# A helical minibinder against a Steinernema nerve growth factor-related protein

The starting design is a 77-residue minibinder that lays two helices across the strands and loops of its target, a nerve growth factor-related domain-containing protein from Steinernema. The target sequence may represent just one domain of that protein.

Target: MAYKALLYVMLTSVALLSAEELLVEQKVDVCEQTAQWEFLEETETIDKRTVSVIQRPGQNQPFFVVRCNPDKESRPCDGVTNRSGCETRFNIVPALVENEATELGMEWAMIRVPGQCVCSRFVNVTISV

Starting design: SEEKKEKVKALRDFQMILGNAYLKIIYGGKKSKDPEIKKFAEENEKPLWDLLQKIFMETEAIIQYLKKEIAEEKLNQ

Modelled complex:
Amino acid sequence: MAYKALLYVMLTSVALLSAEELLVEQKVDVCEQTAQWEFLEETETIDKRTVSVIQRPGQNQPFFVVRCNPDKESRPCDGVTNRSGCETRFNIVPALVENEATELGMEWAMIRVPGQCVCSRFVNVTISV
Amino acid sequence: SEEKKEKVKALRDFQMILGNAYLKIIYGGKKSKDPEIKKFAEENEKPLWDLLQKIFMETEAIIQYLKKEIAEEKLNQ
């Protein structure tokens, strides 16, 4: 009776020890982001002018939009020990926009589209005044 | 990688050339006094728009791939 219980404990203990974790190296992103095709309706040109993007039945314009997750923008980058933050950066892309000043009432313009979520670190720099 | 930055610029220039060609052929054509040009523009407005957007989406994917590689090269310096 007792030696069978001891044997069972020893066998279960060896099985638990044999189930030790295997550590593997994996890559993880330091900023959480979303990436999807969107039909943006209002945006800014490269000169910060607000424009309406042509979006109408049969003439939609998809843009590949990459943004930092809003819930994560106020938080440090994952695994970065220095003071840091994730921020959305913009691509400059062509779009057909409304422009009443043109003959056709529209033009191809370069607009700002969210295109990357990047980790930035704060560093101190010395400047002369 | 200056070569990759030049390819990005070339792809953006290509998108603008096609966009402006579409605007002239379709929207300029719809205002044409030539009935055959006007008919062509009206009949092809949607299919050529769909083709233009597909070309823009595919070239944009290439641009984003190149920009990702440029950024990764900077991080590995």

The binder's first helix runs from R12, beside target I92 and V93, past M16, G19 and L23 around target W108, to Y27 and K31 near target L104. On its second helix, E45 and W49 meet the target loop around Q59, L52 and F56 rest on target W108, and Q64 and K67 reach target N91.

Every structure here, and every gain, loss or tie in binding, is a computational estimate and not a measurement. Each round tests one change against the incumbent, the best design so far.

## Around the edges of the site

Q: Is predicted binding to the target worse or better with M57→W?

A: Worse. On the second helix, M57 lies against target W37 and P62. Tryptophan keeps W37 but loses P62, while binder R12 and M16 slip off target V93 and P94. A rigid ring probably fits this spot less well than flexible, nonpolar methionine. The starting design remains the incumbent.

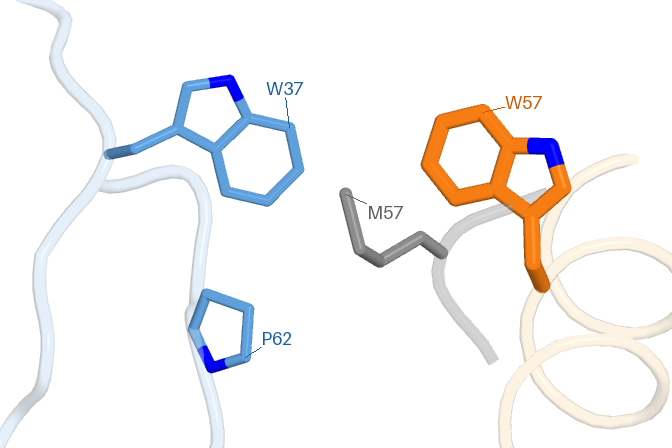
M57→W beside target W37 and P62, with the old side chain in gray, the new one in orange and target residues in blue. Dashes in these pictures mark polar contacts in a single prediction; a bond that most other predictions lack is treated as absent in the text.

Q: Relative to the incumbent, is the R12→A variant modelled as a tighter or a looser binder?

A: Looser. From the first helix, R12 hydrogen-bonds to the backbone of target I92 and leans on V93. Alanine does neither and only grazes target M110, presumably because it is too short and has no side-chain donor. The change is dropped.

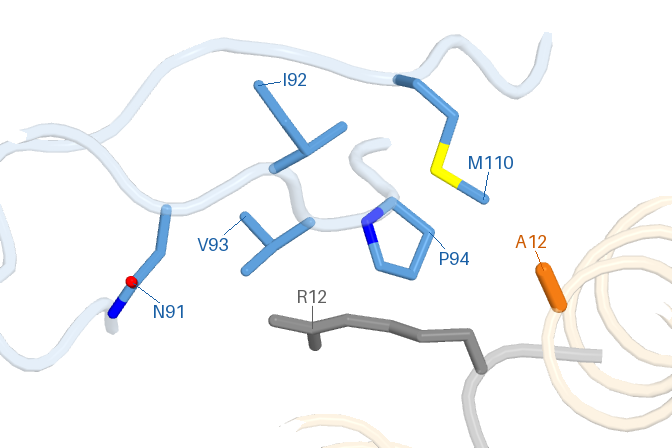
R12→A with target I92, V93 and M110.

Q: Could E45→Q weaken the predicted interaction?

A: Unlikely; it should stay similar. Glutamate and glutamine at this second-helix position both hydrogen-bond to target Q59 and sit against it, so the charge appears dispensable. Binder R12 shifts from target V93 to M110, and binder M16 loses target P94 and M110, at no evident net cost. The incumbent keeps E45.

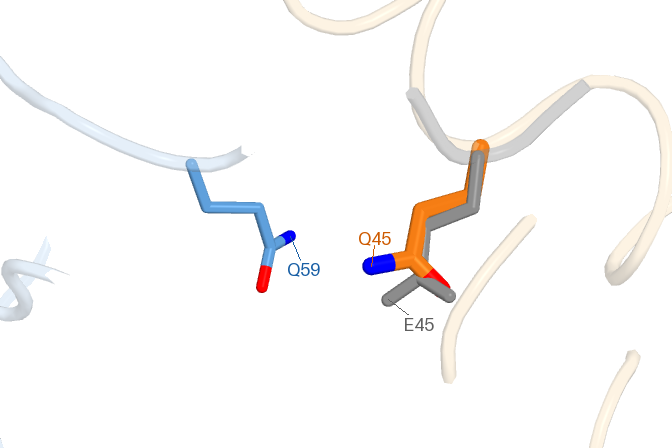
E45→Q next to target Q59.

Q: What is the computed verdict on A71→S: a help, a hindrance, or neither?

A: Neither, really. A71, far along the second helix, only brushes target Q116, and serine finds no lasting partner, so little seems to be at stake. Elsewhere, binder Y27 picks up target R56 and binder M16 loses target P94. Alanine stays.

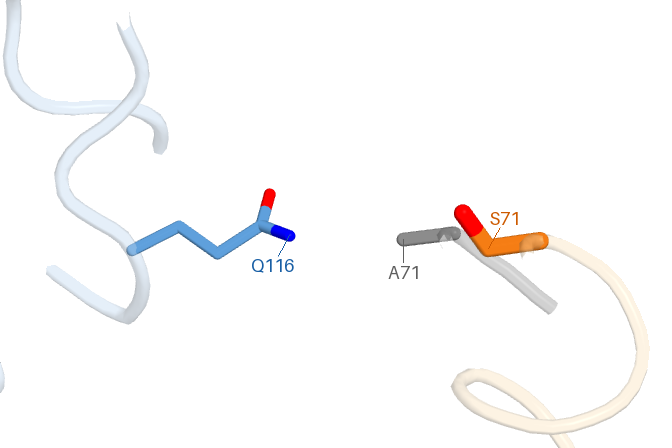
A71→S near target Q116.

## The Q59 loop and the neighbouring strands

Q: Is W49→S expected to be a favourable change for binding?

A: No, strongly unfavourable. W49 on the second helix spreads over target Q59, N60, Q61, L96 and W108, and hydrogen-bonds to the N60 backbone. With serine, the binder has no reliably predicted placement. The likely cause is the loss of a broad ring that bridges loop and strands, and W49 is retained.

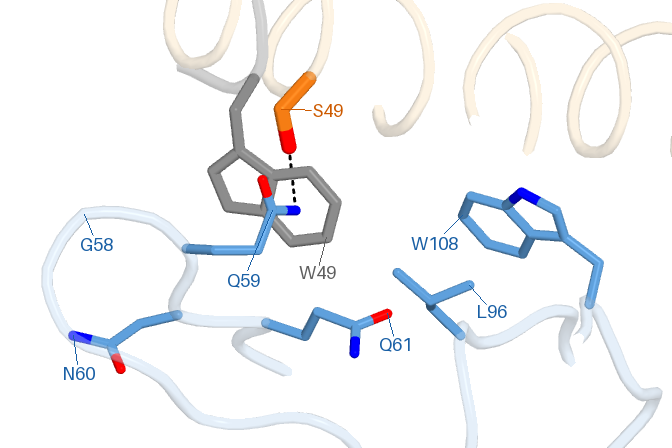
W49→S with target Q59, N60, Q61, L96 and W108.

Q: Is the Y27→W variant predicted to be affinity-enhancing, affinity-reducing or neutral?

A: Affinity-reducing. Y27 on the first helix hydrogen-bonds to target Q59 and covers L104 and M106. Tryptophan touches target R56, Q59 and M106, but gives up the hydrogen bond and L104. The new contact apparently cannot make up for tyrosine's well-placed hydroxyl and fit, so Y27 stays.

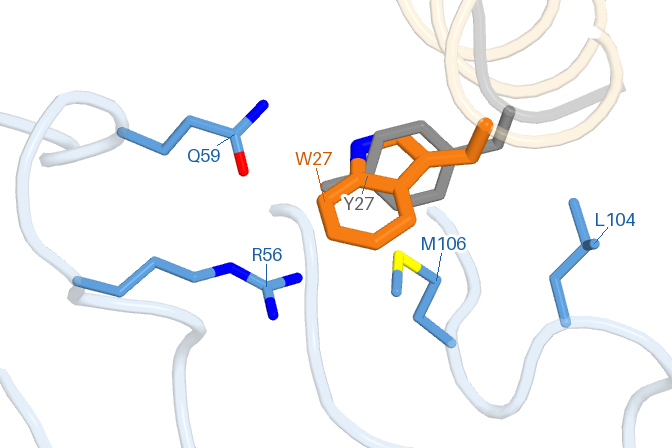
Y27→W among target R56, Q59, L104 and M106.

Q: Does modelled binding get worse or better with R12→K?

A: Neither; it is about unchanged. Lysine keeps the hydrogen bond to the backbone of target I92. It lets go of target V93, which binder E60 now touches, and binder M16 loses target P94. Taken with the alanine result, this suggests that a long, basic side chain matters more than arginine itself. The incumbent keeps R12.

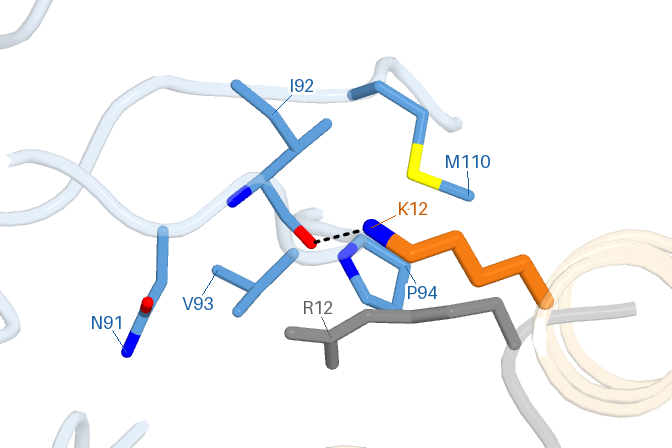
R12→K with target I92, V93 and M110.

Q: Compared with the incumbent, should the G19→A variant bind more tightly or more loosely?

A: Far more loosely, by prediction. G19 on the first helix lies close enough to target W108 to hydrogen-bond to it through the backbone. With alanine, no dependable binding arrangement emerges. Alanine usually suits a helix better than glycine, but here even a methyl group may crowd the target's ring. Glycine stays.

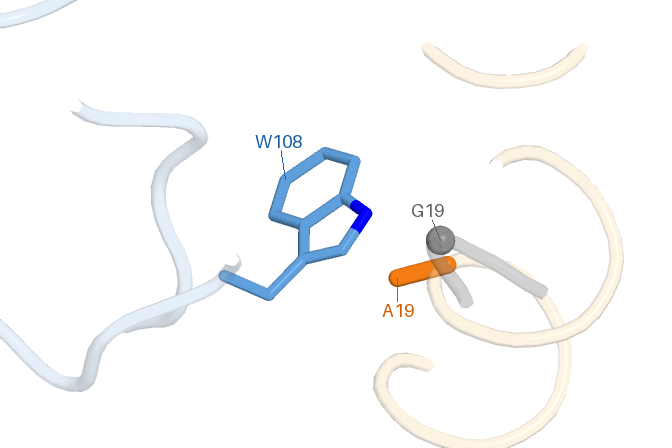
G19→A beside target W108.

Q: Might K46→E weaken the modelled interaction?

A: Unlikely; it should be much the same. K46 on the second helix only skims target G58. Glutamate settles against that residue, while binder M16 loses target P94 and M110. Tolerance of a reversed charge suggests that this position has no important electrostatic partner. The change is not carried forward.

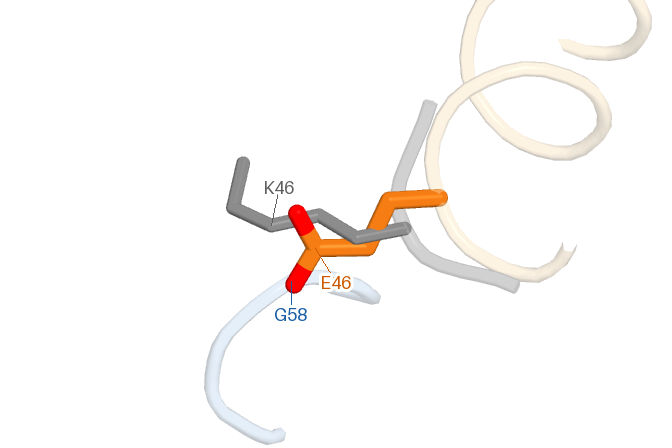
K46→E near target G58.

Q: Is F56→W predicted to be a help, a hindrance, or neither?

A: A large hindrance. F56 on the second helix rests on target P94 and W108. Tryptophan contacts target V93 and P94 but leaves W108, and binder W49 loses W108 too. The wider, rigid ring probably fits badly and disturbs the packing around it. The incumbent is unchanged.

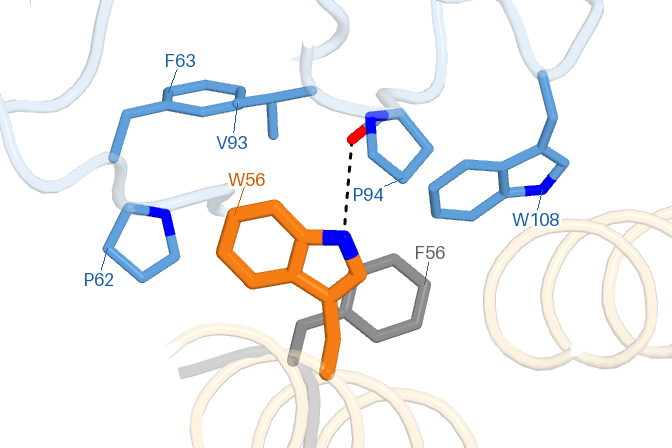
F56→W with target V93, P94 and W108.

Q: Would E45→D be favourable for predicted binding?

A: Neutral, neither favourable nor harmful. The shorter aspartate no longer packs against target Q59 but still hydrogen-bonds to it. Binder R12 trades target V93 for M110, and binder M16 loses target P94. Glutamate, glutamine and aspartate can all accept a hydrogen bond, which may be all this position needs. E45 stays.

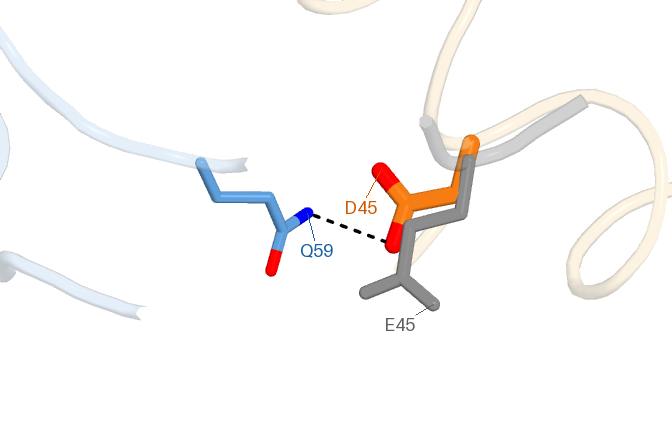
E45→D next to target Q59.

Q: Does W49→N class as enhancing, reducing or neutral for computed affinity?

A: Sharply reducing. The binder again lacks a trustworthy position on the target. Asparagine can donate a hydrogen bond, as tryptophan does to the backbone of target N60, but it has little surface to offer target L96 and W108. Polar groups alone seem insufficient, and the change is rejected.

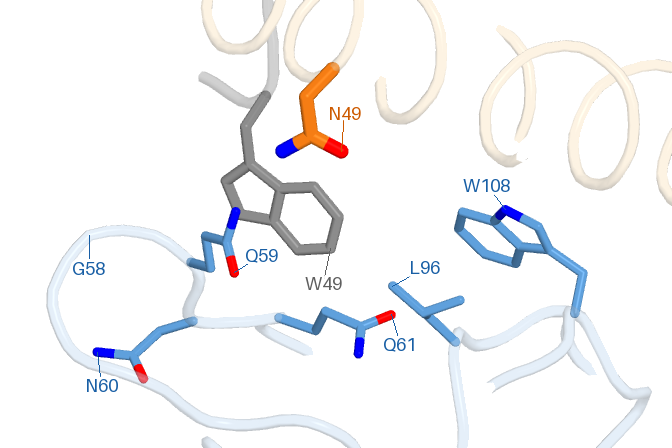
W49→N with target N60, L96 and W108.

Q: With W49→E, is binding expected to be worse or better?

A: Much worse. The modelled complex is too uncertain to assign contacts. Glutamate would put a charge where tryptophan meets the target's Q59 loop and the nonpolar L96 and W108. Since serine and asparagine also fare badly, the missing ring is a likelier explanation than the charge alone. W49 stays.

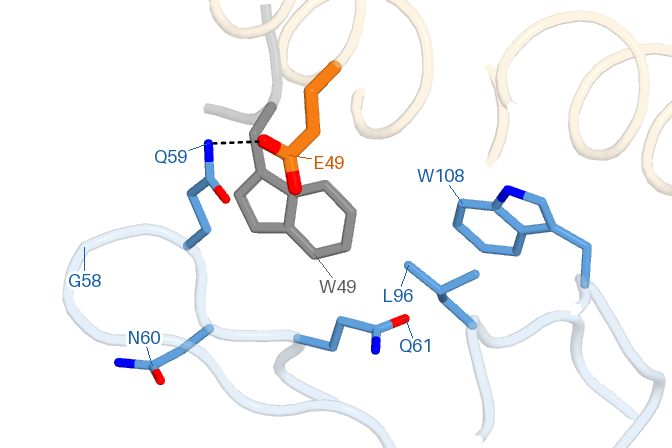
W49→E with target Q59, L96 and W108.

## Around target N91, W108 and P62

Q: Is the K67→Q variant a tighter or a looser predicted binder than the incumbent?

A: Tighter. K67, late in the second helix, hydrogen-bonds to target N91, whereas glutamine hardly reaches it. New packing appears elsewhere: binder N20 on target W108, binder E60 on target W37, and binder Q64 on target F64. The local contact does not explain the gain, but removing lysine may let the helices settle better. This variant becomes the incumbent.

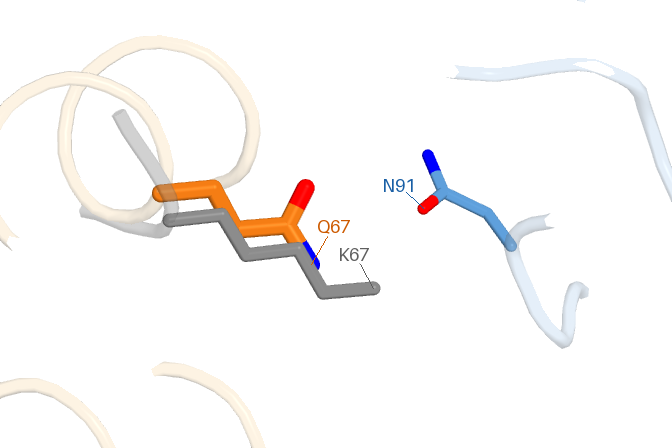
K67→Q near target N91.

Q: With Q67 in place, could G19→A weaken the computed interaction?

A: Yes, it likely weakens it greatly. This time a pose is predicted, in which alanine keeps the backbone hydrogen bond to target W108 and presses on that residue. However, binder M16 and N20 both lose W108, even as binder Y27 gains target L104. The methyl group seems to hold its neighbours away from the ring, so the incumbent keeps G19.

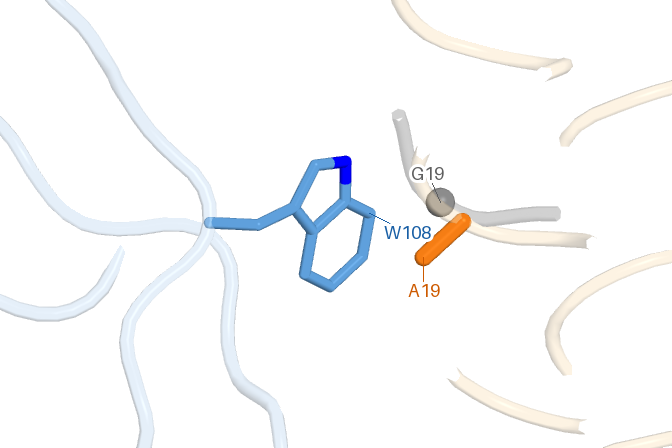
G19→A against target W108.

Q: What do the predictions make of Q53→W: help, hindrance, or neither?

A: A hindrance. Q53 on the second helix lies against target Q61. Tryptophan adds target P62 and W108, and binder R12 and F56 gain target M110 and P94, respectively. But binder W49 loses its hydrogen bond to the target N60 backbone, binder N20 leaves target W108, and binder L23 leaves target L104. The bulk appears to displace more useful contacts than it creates, and Q53 stays.

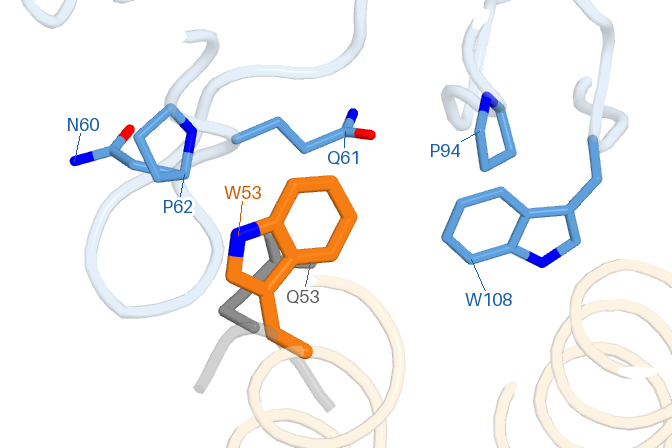
Q53→W among target N60, Q61, P62 and W108.

Q: Is F56→R a favourable change for modelled binding?

A: Yes, favourable. In the incumbent, F56 packs against target W108. Arginine preserves that contact and also hydrogen-bonds to the backbone of target P62 and P94. Binder Q53 gains target P62, though binder N20 loses target W108. Unlike the rigid tryptophan tried here, arginine can plausibly lie along W108 while its tip reaches backbone carbonyls. The new incumbent carries both Q67 and R56.

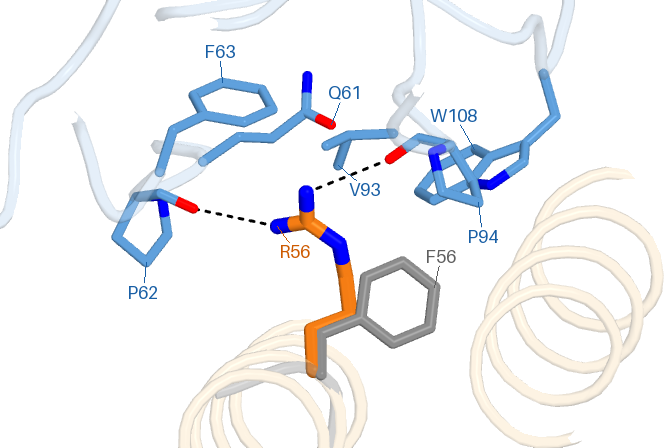
F56→R with target P62, P94 and W108.

Q: Is the M57→Q variant expected to enhance affinity, reduce it, or leave it alone?

A: Reduce it. Glutamine touches target W37 and P62 just as methionine does, and the only loss is binder Q53's contact with target P62. A polar amide is probably a poorer partner for these nonpolar rings. With tryptophan also worse, the position seems to favour a side chain that is both flexible and hydrophobic. M57 stays.

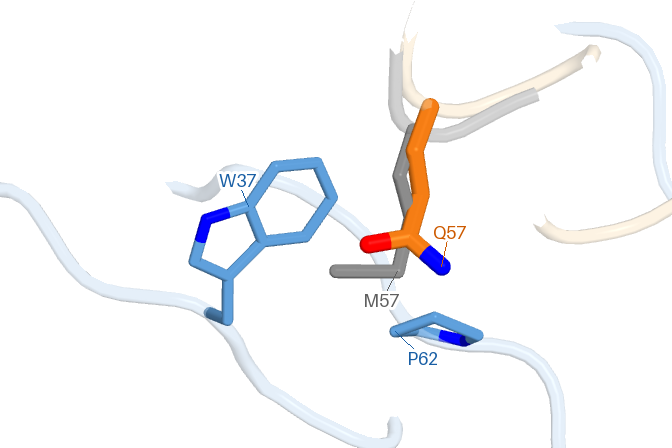
M57→Q beside target W37 and P62.

Q: Is predicted binding worse or better with Q67→L?

A: Neither; it is essentially unchanged. Leucine, like glutamine, makes only glancing contact with target N91. Their similar showing suggests that the earlier gain comes from removing lysine more than from anything particular to glutamine. The incumbent keeps Q67.

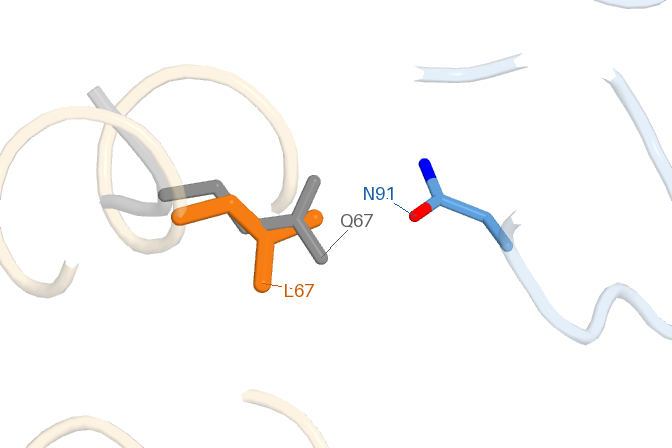
Q67→L near target N91.

## What this target wants from a binder

The best design overall carries K67→Q and F56→R. It is predicted to bind far better than the starting design, and its interface is modelled with confidence.

Final design: SEEKKEKVKALRDFQMILGNAYLKIIYGGKKSKDPEIKKFAEENEKPLWDLLQKIRMETEAIIQYLQKEIAEEKLNQ

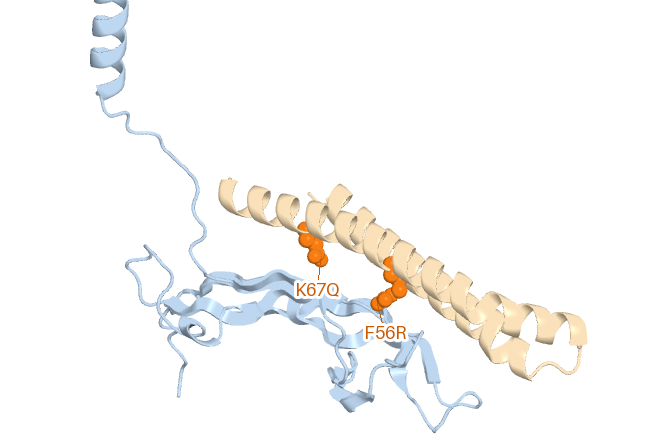
The whole final complex, with the target in pale blue, the binder in pale orange and the side chains that differ from the start as orange spheres.

The predictions favour a binder that fits closely around target W108 and holds the loop from Q59 to P62. Binder position 49 needs tryptophan's broad ring against that loop and target L96, and position 19 needs glycine, apparently to leave room for W108. At binder position 56, arginine does best, combining packing on W108 with hydrogen bonds to the target backbone. Binder M16, L23 and L52 supply nonpolar packing nearby, although they are not varied here.

Farther out, the predictions favour tyrosine at binder position 27 for target Q59 and M106, and methionine at 57 for target W37 and P62. Position 12 prefers a long, basic side chain, though in the final model it packs on target V93 without the I92 hydrogen bond. Position 45 accepts any of the tested hydrogen-bonding partners for target Q59, position 67 does better uncharged than as lysine, and positions 46 and 71 tolerate the changes tried.

The changes to avoid, by these predictions, are smaller polar or charged residues at binder position 49, even a methyl group at 19, alanine at 12 and glutamine at 57. Added bulk is no shortcut either: tryptophan lowers predicted binding at 27, 53, 56 and 57, even where it makes new contacts.